# Interface variants of a nanobody against a bacterial HIT domain-containing protein

The target is a bacterial HIT domain-containing protein: MTLMDCIFCKIVAGELPSYKVYEDEKVLAFLDINPVNPGHTLLIPKEHYETTLDTPDELLQAMAAAMKKIAPAVMRAVKADAWNLGVNNGAAAGQIVMHTHWHIIPRFARDEHRLWRGEPYAEGEAARVARHITDNIKA

The starting nanobody, numbered sequentially along its chain, is: QLQLVESGGGLVQAGGSLRLSCTASGSTLLMGWFRQGPGKEREFVAYIDVKYGDTMYADSVKGRFTISRDNAKNTLYLQMNSLKSEDTAVYYCAAIYIGGDLLRLVWGKGTRVTVSS

A model of the two together, with the target as the first chain:
């Protein structure tokens, strides 16, 4: 996807409207137009990168710093009880806009949204998976 | 992929009204109107969220323009009242939709509105 096709790049450039809640030299935050709950906020680098792994460490650090300012303000504004920080990286994880974005999702005690379910490992499988992961980090 | 067809443009006296229409060939998440006046950059006019019906308007058109949608027909409307010469522009329909598992933006070819003083 080119810069001309990226909806988030057009929002950064002011070519498309948004409800902006935070902006600095490196990052922009604005409301998700199809929120999970009121105050659902998207936080993006202004420069175009497709996934978190593609995004320079400097921009990820700027996003994390901004998130610490934004999340409390969002929670106060909508009187949320909690919040999720979420990132979908890649189509299999549900990413449909190929511009790095983090979700700040306000949560309410009885909002009826559910996280995905987990299952336990078979005996011995966790140890084997852990070793394989650590081997690939060192590679 | 998704097609947008605008209609309803024309010549109108200042103070008059026009209604623009835009029909989408399929489902959309968000639809809106933009306009480009003579010698100007394209600017936002209004949008509507398809699922929740939430709307947003540029300050220059608030109180005079109303955006609405017929979900059954995938048709977007812009009712333009109290028209001014400054509203003279080519009006473009735009839509955001999911195509090929990606969020995409598409534009219509535009419909011309001329407001004579």
């Amino acid at each position: 996807m080119t810069l001309m096709d990226c909806i988030f790049c057009k929002i950064v450039a002011g070519e498309l409207p948004s409800y902006k809640v935070y902006e600095d030299e490196k990052v922009l935050a604005f409301l998700d137009i199809n929120p999970v709950n009121p105050g659902h906020t998207l936080l993006i680098p202004k420069e175009h990168y497709e996934t978190t792994l593609d995004t320079p460490d400097e921009l990820l650090q700027a996003m994390a710093a901004a998130m610490k300012k934004i999340a409390p303000a969002v929670m106060r504004a909508v009187k949320a009880d909690a919040w999720n920080l979420g990132v979908n990286n890649g189509a299999a994880a549900g990413q449909i806009v190929m511009h790095t974005h983090w979700h700040i999702i306000p949560r309410f005690a009885r909002d009826e949204h559910r996280l995905w379910r987990g299952e336990p490992y078979a005996e011995g499988e966790a140890a084997r998976v852990a070793r394989h992961i650590t081997d690939n980090i060192k590679a | 992929q998704l097609q947008l067809v605008e209609s309803g443009g024309g010549l109108v006296q200042a103070g008059g009204s026009l209604r623009l229409s835009c029909t989408a060939s399929g489902s959309t998440l968000l639809m809106g109107w933009f306009r480009q006046g003579p010698g100007k950059e394209r600017e936002f006019v209004a949008y509507i969220d398809v699922k929740y019906g939430d709307t947003m308007y540029a300050d220059s058109v608030k109180g005079r323009f109303t955006i609405s949608r017929d979900n059954a027909k995938n048709t977007l409307y812009l009712q333009m009242n109290s028209l001014k010469s400054e509203d003279t522009a080519v009006y473009y329909c735009a839509a955001i939709y999911i195509g090929g598992d990606l969020l995409r933006l598409v534009w219509g070819k535009g419909t011309r509105v001329t407001v004579s003083s």

All complexes described here are models, and every binding outcome is predicted from them rather than measured.

## 1. Gly100Asp, Asp101Ser and Leu102Gln

Predicted binding by the Gly100Asp/Asp101Ser/Leu102Gln variant resembles that of the starting nanobody, which remains the reference, the best design so far. Binder position 100 has no stable target contact as either residue, and position 101 only grazes target Gln95 and Ile96. Leu102 rests against target Met98, whereas glutamine brushes target Met1, Ile96 and Met98. Looser, more polar contact thus seems tolerable here, at least in this combination.

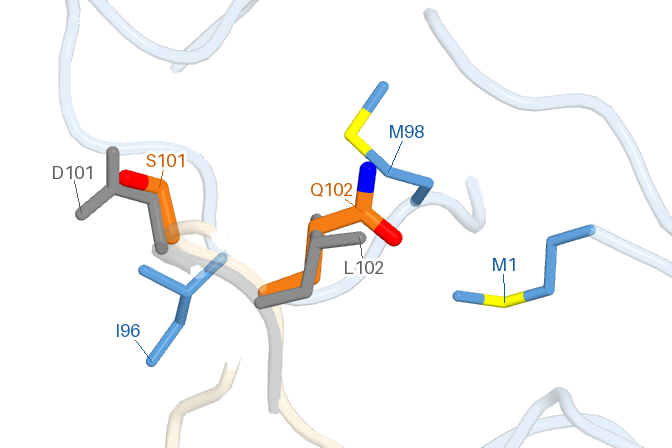
Leu102Gln and Asp101Ser, with old side chains in gray, new ones in orange and target Met1, Ile96 and Met98 in blue. These views use one predicted model apiece and draw its polar contacts as dashes; some don't hold up in repeat predictions, and the text doesn't count them.

## 2. Tyr47Leu, Tyr52Ser and Leu105Ile

Once Tyr47Leu, Tyr52Ser and Leu105Ile are made, the nanobody is predicted to bind far more loosely. In the reference, Tyr47 lies against target Pro17 and Ile33, Tyr52 grazes target Asn34, and Leu105 packs against target Ile7, Lys10 and Leu16. The variant cannot be placed reliably on the target, so its contacts are unknown. Removing two aromatic rings and moving a side-chain branch plausibly spoils the fit to this largely nonpolar surface.

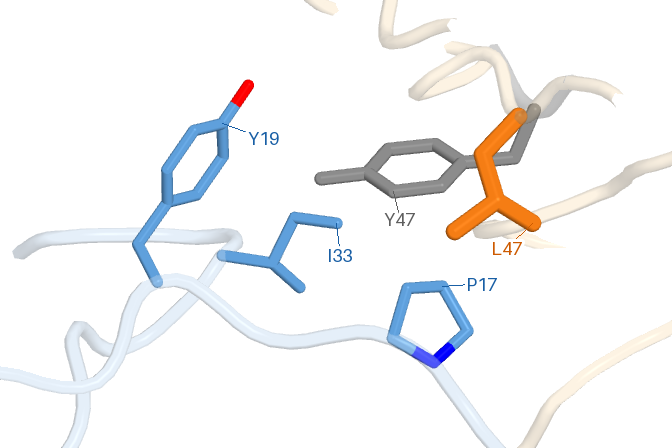
Tyr47Leu, superimposed on the reference pose, with target Pro17, Tyr19 and Ile33.

## 3. Tyr47His, Leu103Phe and Leu105Arg

Introduced into the reference, Tyr47His, Leu103Phe and Leu105Arg produce a large loss in predicted binding. Binder Leu103 ordinarily nestles among target Ile7, Ile96 and Val97 and shares a main-chain hydrogen bond with that Ile96. No dependable complex emerges for the variant. Phenylalanine may crowd this aliphatic site, histidine offers target Pro17 and Ile33 a smaller, more polar ring, and arginine could bring positive charge near target Lys10.

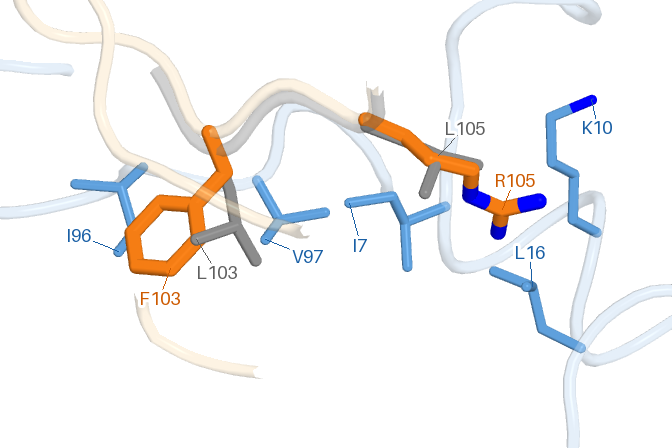
Leu103Phe and Leu105Arg, overlaid on the reference pose, with target Ile7, Lys10, Leu16, Ile96 and Val97.

## 4. Ile98Met and Leu102Thr

In the presence of Ile98Met and Leu102Thr, modelled binding appears greatly diminished. Binder Ile98 originally only skims target Ile96, while Leu102 leans on target Met98, and the variant has no well-defined binding mode. Threonine branches close to the backbone and might distort the binder loop in a way that glutamine does not, but the contacts alone do not explain so large a loss.

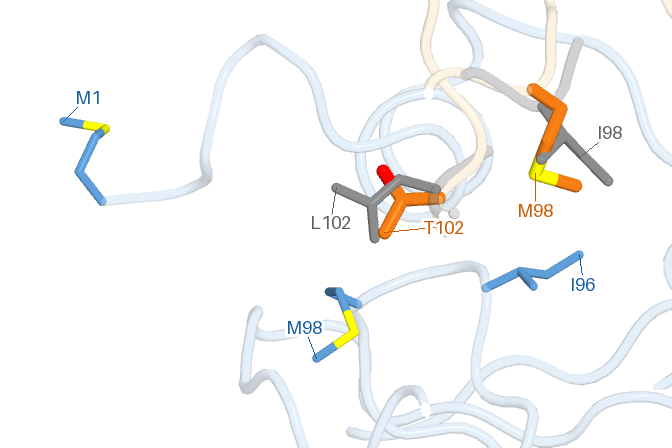
Leu102Thr and Ile98Met with target Met1, Ile96 and Met98.

## 5. Ile98Glu, Leu102Trp and Leu103Val

Predicted binding by the Ile98Glu/Leu102Trp/Leu103Val variant trails far behind that of the reference. Its placement is uncertain, so any explanation rests on the old contacts. Valine may be too short to fill the space among target Ile7, Ile96 and Val97. Tryptophan meanwhile adds bulk beside target Met98, and glutamate puts a charge at the edge of a hydrophobic patch.

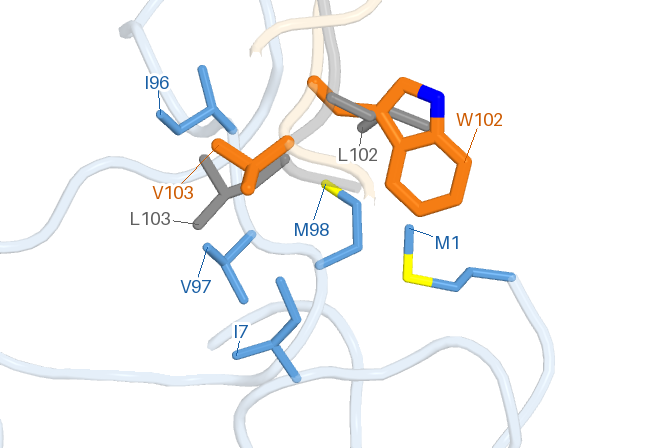
Leu103Val and Leu102Trp, superimposed on the reference pose, with target Met1, Ile7, Ile96, Val97 and Met98.

## 6. Met56Tyr, Leu103Trp and Arg104Trp

With Met56Tyr, Leu103Trp and Arg104Trp in place, the nanobody is expected to bind much more loosely. Binder Met56 normally lies across target Pro17 and Tyr19, and Arg104 just reaches target Ile7. The variant yields no trustworthy pose. Each change installs a large, rigid ring, which may be especially hard to accommodate where Leu103 holds the two backbones together.

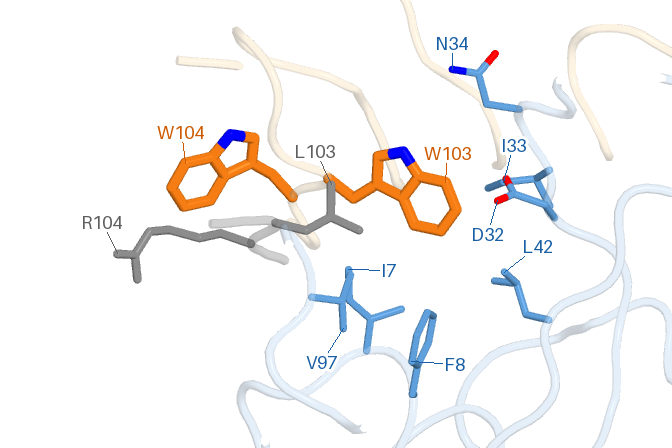
Leu103Trp and Arg104Trp with target Ile7, Phe8, Asp32, Ile33, Asn34, Leu42 and Val97.

## 7. Asp101Val and Leu103Phe

Introduced together, Asp101Val and Leu103Phe produce a steep loss in computed binding. The light contacts of Asp101 and the close packing of Leu103 give way to an unresolved interface. Binder position 101 accepts serine in variant 1, whereas Leu103Phe recurs from variant 3. This suggests that the ring fits poorly among target Ile7, Ile96 and Val97, although an effect of the new valine cannot be excluded.

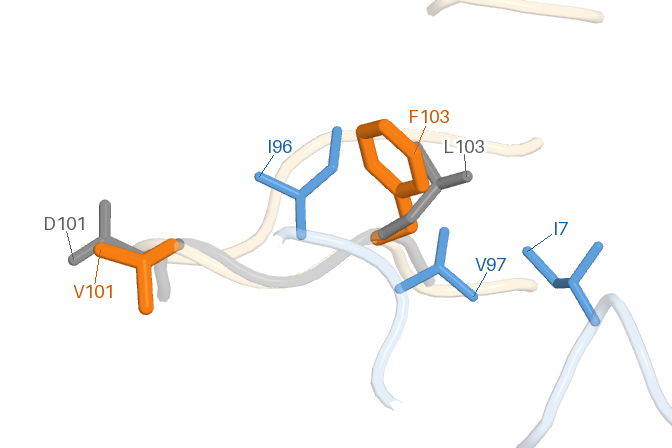
Leu103Phe and Asp101Val, overlaid on the reference pose, with target Ile7, Ile96 and Val97.

## 8. Asp49Asn and Arg104Lys

In the presence of Asp49Asn and Arg104Lys, predicted binding appears greatly enhanced. Where binder Asp49 only brushes target Ile33 and Asn34, asparagine forms hydrogen bonds to the backbone of Ile33 and to Asn34. Its amide is about the size of the carboxylate it replaces, but can donate hydrogen bonds and is less costly to withdraw from water. Binder Lys104 grazes target Ile7 just as arginine does. The new bonds are therefore the likelier source of the gain, though neither change is tested alone. Both are carried forward in the new reference.

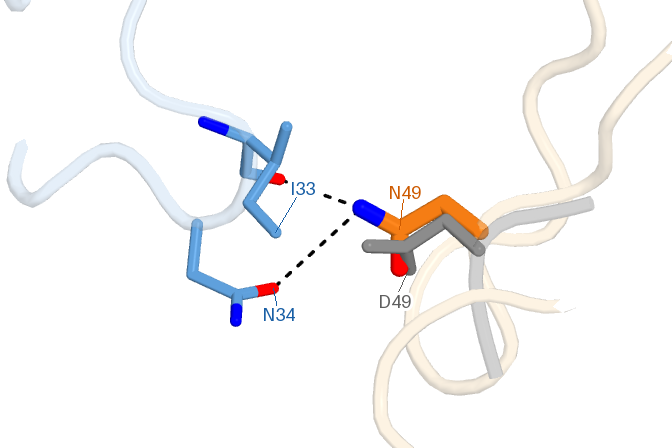
Asp49Asn with target Ile33 and Asn34.

## 9. Leu29Ile, Leu30Ile and Ile96Asn

Modelled binding by the Leu29Ile/Leu30Ile/Ile96Asn variant falls far short of that of the new reference. Binder Leu29 has no persistent target contact, but Leu30 meets target Ile33 and binder Ile96 meets target Ile7. The variant finds no convincing orientation. Placing a polar amide against target Ile7 is the most evident mismatch, though the subtler changes in shape could contribute.

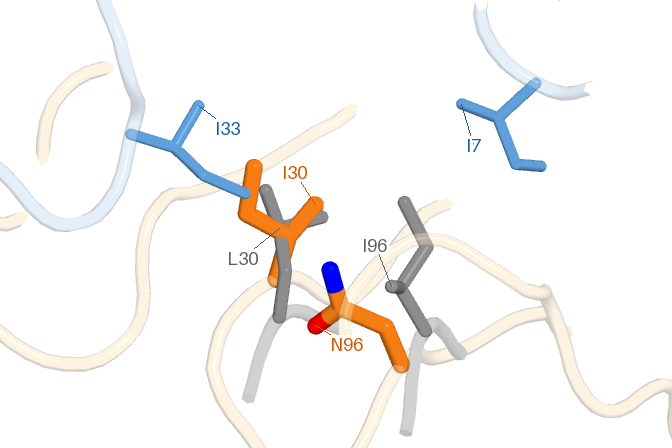
Leu30Ile and Ile96Asn with target Ile7 and Ile33.

## 10. Asn49Tyr and Lys104Trp

Once it carries Asn49Tyr and Lys104Trp, the nanobody is predicted to bind far more weakly. Its bound geometry is unclear, but tyrosine is probably too long to reproduce the hydrogen bonds from Asn49 to target Ile33 and Asn34. Tryptophan, as in variant 6, puts a bulky ring where a flexible, charged side chain only skirts target Ile7.

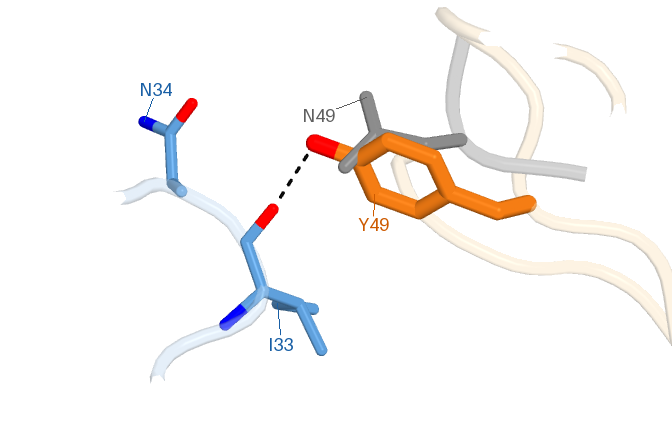
Asn49Tyr with target Ile33 and Asn34.

## 11. Met56Tyr and Leu102Gln

Introduced into the reference, Met56Tyr and Leu102Gln produce a large drop in predicted binding. Binder Tyr56 keeps methionine's contact with target Tyr19 but loses target Pro17, and binder Phe34 also ceases to pack against that proline. Gln102 again trades close contact with target Met98 for glancing ones. Because variant 1 tolerates that trade, the more probable cause is that a rigid ring at position 56 cannot follow the target surface as flexible methionine does.

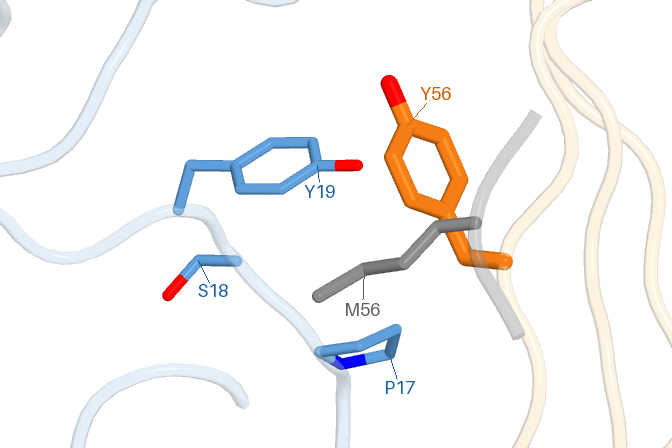
Met56Tyr with target Pro17, Ser18 and Tyr19.

## 12. Leu30Phe and Leu102Pro

In the presence of Leu30Phe and Leu102Pro, computed binding appears sharply diminished. The original leucines rest on target Ile33 and Met98, respectively, and their replacements cannot be located with confidence. Phenylalanine may be too large for its site, while proline restricts the backbone immediately before binder Leu103 and could disturb its hydrogen bond to target Ile96.

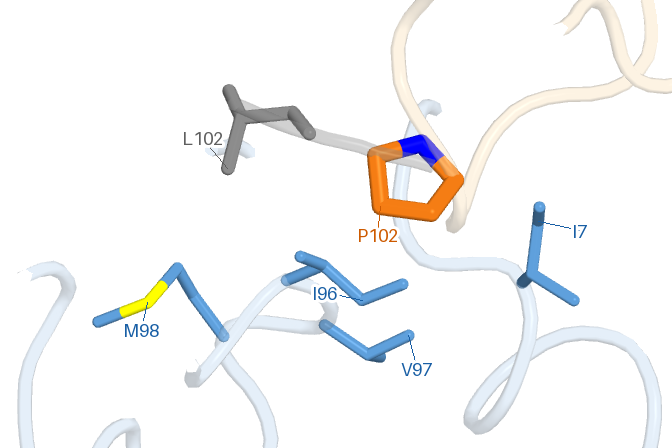
Leu102Pro, superimposed on the reference pose, with target Ile7, Ile96, Val97 and Met98.

## 13. Tyr52Arg and Leu105Ile

Predicted binding by the Tyr52Arg/Leu105Ile variant trails that of the reference by a wide margin. In the current reference, binder Tyr52 packs against target Asn34, and arginine would replace its ring with a mobile, charged chain. Isoleucine preserves the hydrophobicity of Leu105 but perhaps not its fit among target Ile7, Lys10 and Leu16, echoing variant 2. The modelled complex is too uncertain to distinguish these possibilities.

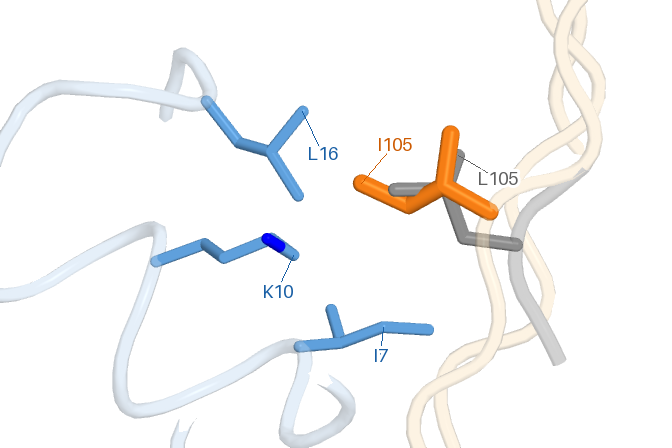
Leu105Ile, overlaid on the reference pose, with target Ile7, Lys10 and Leu16.

## 14. Leu30Asn and Leu103Ile

Once Leu30Asn and Leu103Ile are made, the nanobody is expected to hold the target far more loosely. No clear pose survives. Asparagine is a poor partner for target Ile33, and isoleucine may not reach between target Ile7, Ile96 and Val97 as leucine does. Shape, as well as hydrophobicity, may thus matter at binder position 103.

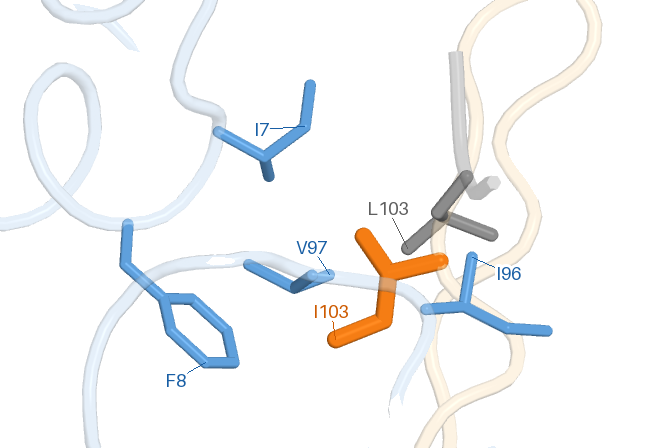
Leu103Ile with target Ile7, Phe8, Ile96 and Val97.

## 15. Tyr52Arg and Leu103Arg

Added to the reference, Tyr52Arg and Leu103Arg produce a severe loss in predicted binding. The variant lacks the ring that lies against target Asn34 and has no reliable placement. Keeping the original arrangement would presumably bury the charge of binder Arg103 among target Ile7, Ile96 and Val97, whose side chains cannot compensate for it.

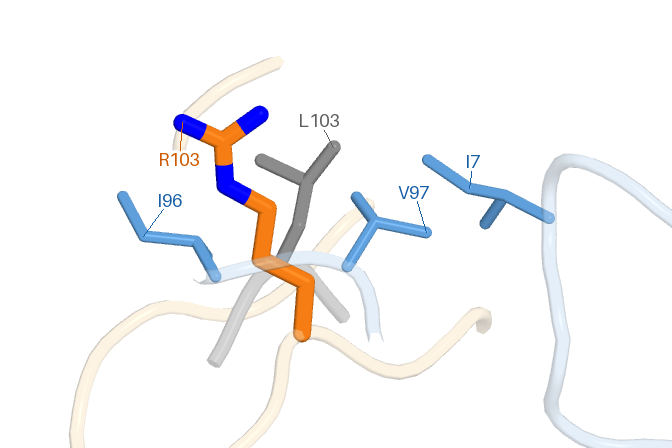
Leu103Arg with target Ile7, Ile96 and Val97.

## 16. Leu30Val, Ile96Leu and Asp101Gln

In the presence of Leu30Val, Ile96Leu and Asp101Gln, predicted binding appears enhanced, and all three changes are retained. Binder Val30 still packs against target Ile33, and binder Leu96 against target Ile7. Gln101 keeps light contact with target Gln95 and Ile96 and now also grazes target Ala91. Elsewhere, binder Tyr47 recovers the packing against target Ile33 seen in the starting design. The gain may reflect a better fit of side chains that stay aliphatic, but it cannot be assigned to any one change.

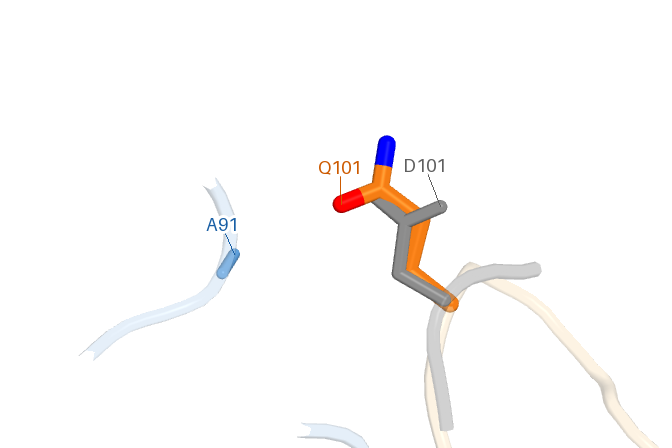
Asp101Gln with target Ala91.

## The resulting design and what the target favors

Variant 16 is the best design overall, combining Leu30Val, Asp49Asn, Ile96Leu, Asp101Gln and Arg104Lys. Its predicted binding far exceeds that of the starting nanobody, although its interface is modelled with only moderate confidence.

Its sequence is: QLQLVESGGGLVQAGGSLRLSCTASGSTLVMGWFRQGPGKEREFVAYINVKYGDTMYADSVKGRFTISRDNAKNTLYLQMNSLKSEDTAVYYCAALYIGGQLLKLVWGKGTRVTVSS

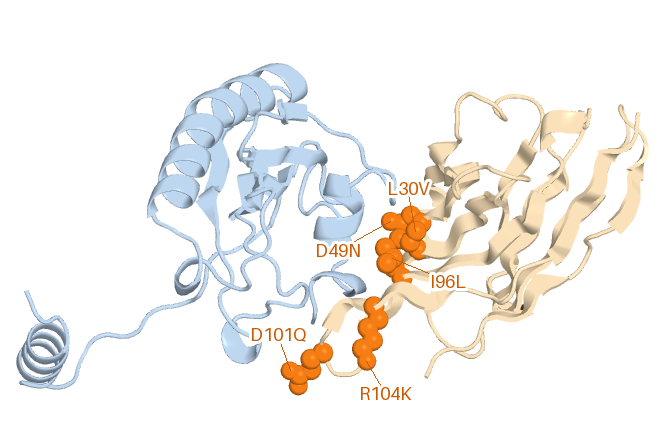
The final complex, with the target in pale blue, the binder in pale orange and side chains that differ from the start as orange spheres.

The predictions favor a closely fitted, mainly hydrophobic interface. Binder Leu96, Leu103 and Leu105 gather around target Ile7, with Leu103 also hydrogen-bonded to the backbone of target Ile96, and neighboring Leu102 covers target Met98. Binder Phe34, Phe44, Tyr47 and flexible Met56 together cover target Leu16, Pro17 and Tyr19. At target Ile33 and Asn34, the preferred partners are a compact aliphatic residue at binder position 30, a small, neutral hydrogen-bonding amide at 49 and tyrosine at 52. The peripheral binder positions 101 and 104 suit flexible polar side chains such as glutamine and lysine.

Because every variant combines changes, the evidence on what to avoid is circumstantial. The predictions disfavor variants with polar residues at binder positions 30 or 96, new aromatic rings at 30, 49, 56, 102 or 104, threonine or proline at 102, or replacements for Tyr47, Tyr52 or Ile98. Most consistently, they favor keeping leucine at 103 and 105, where every substitution tried, even isoleucine, accompanies a large loss in predicted binding.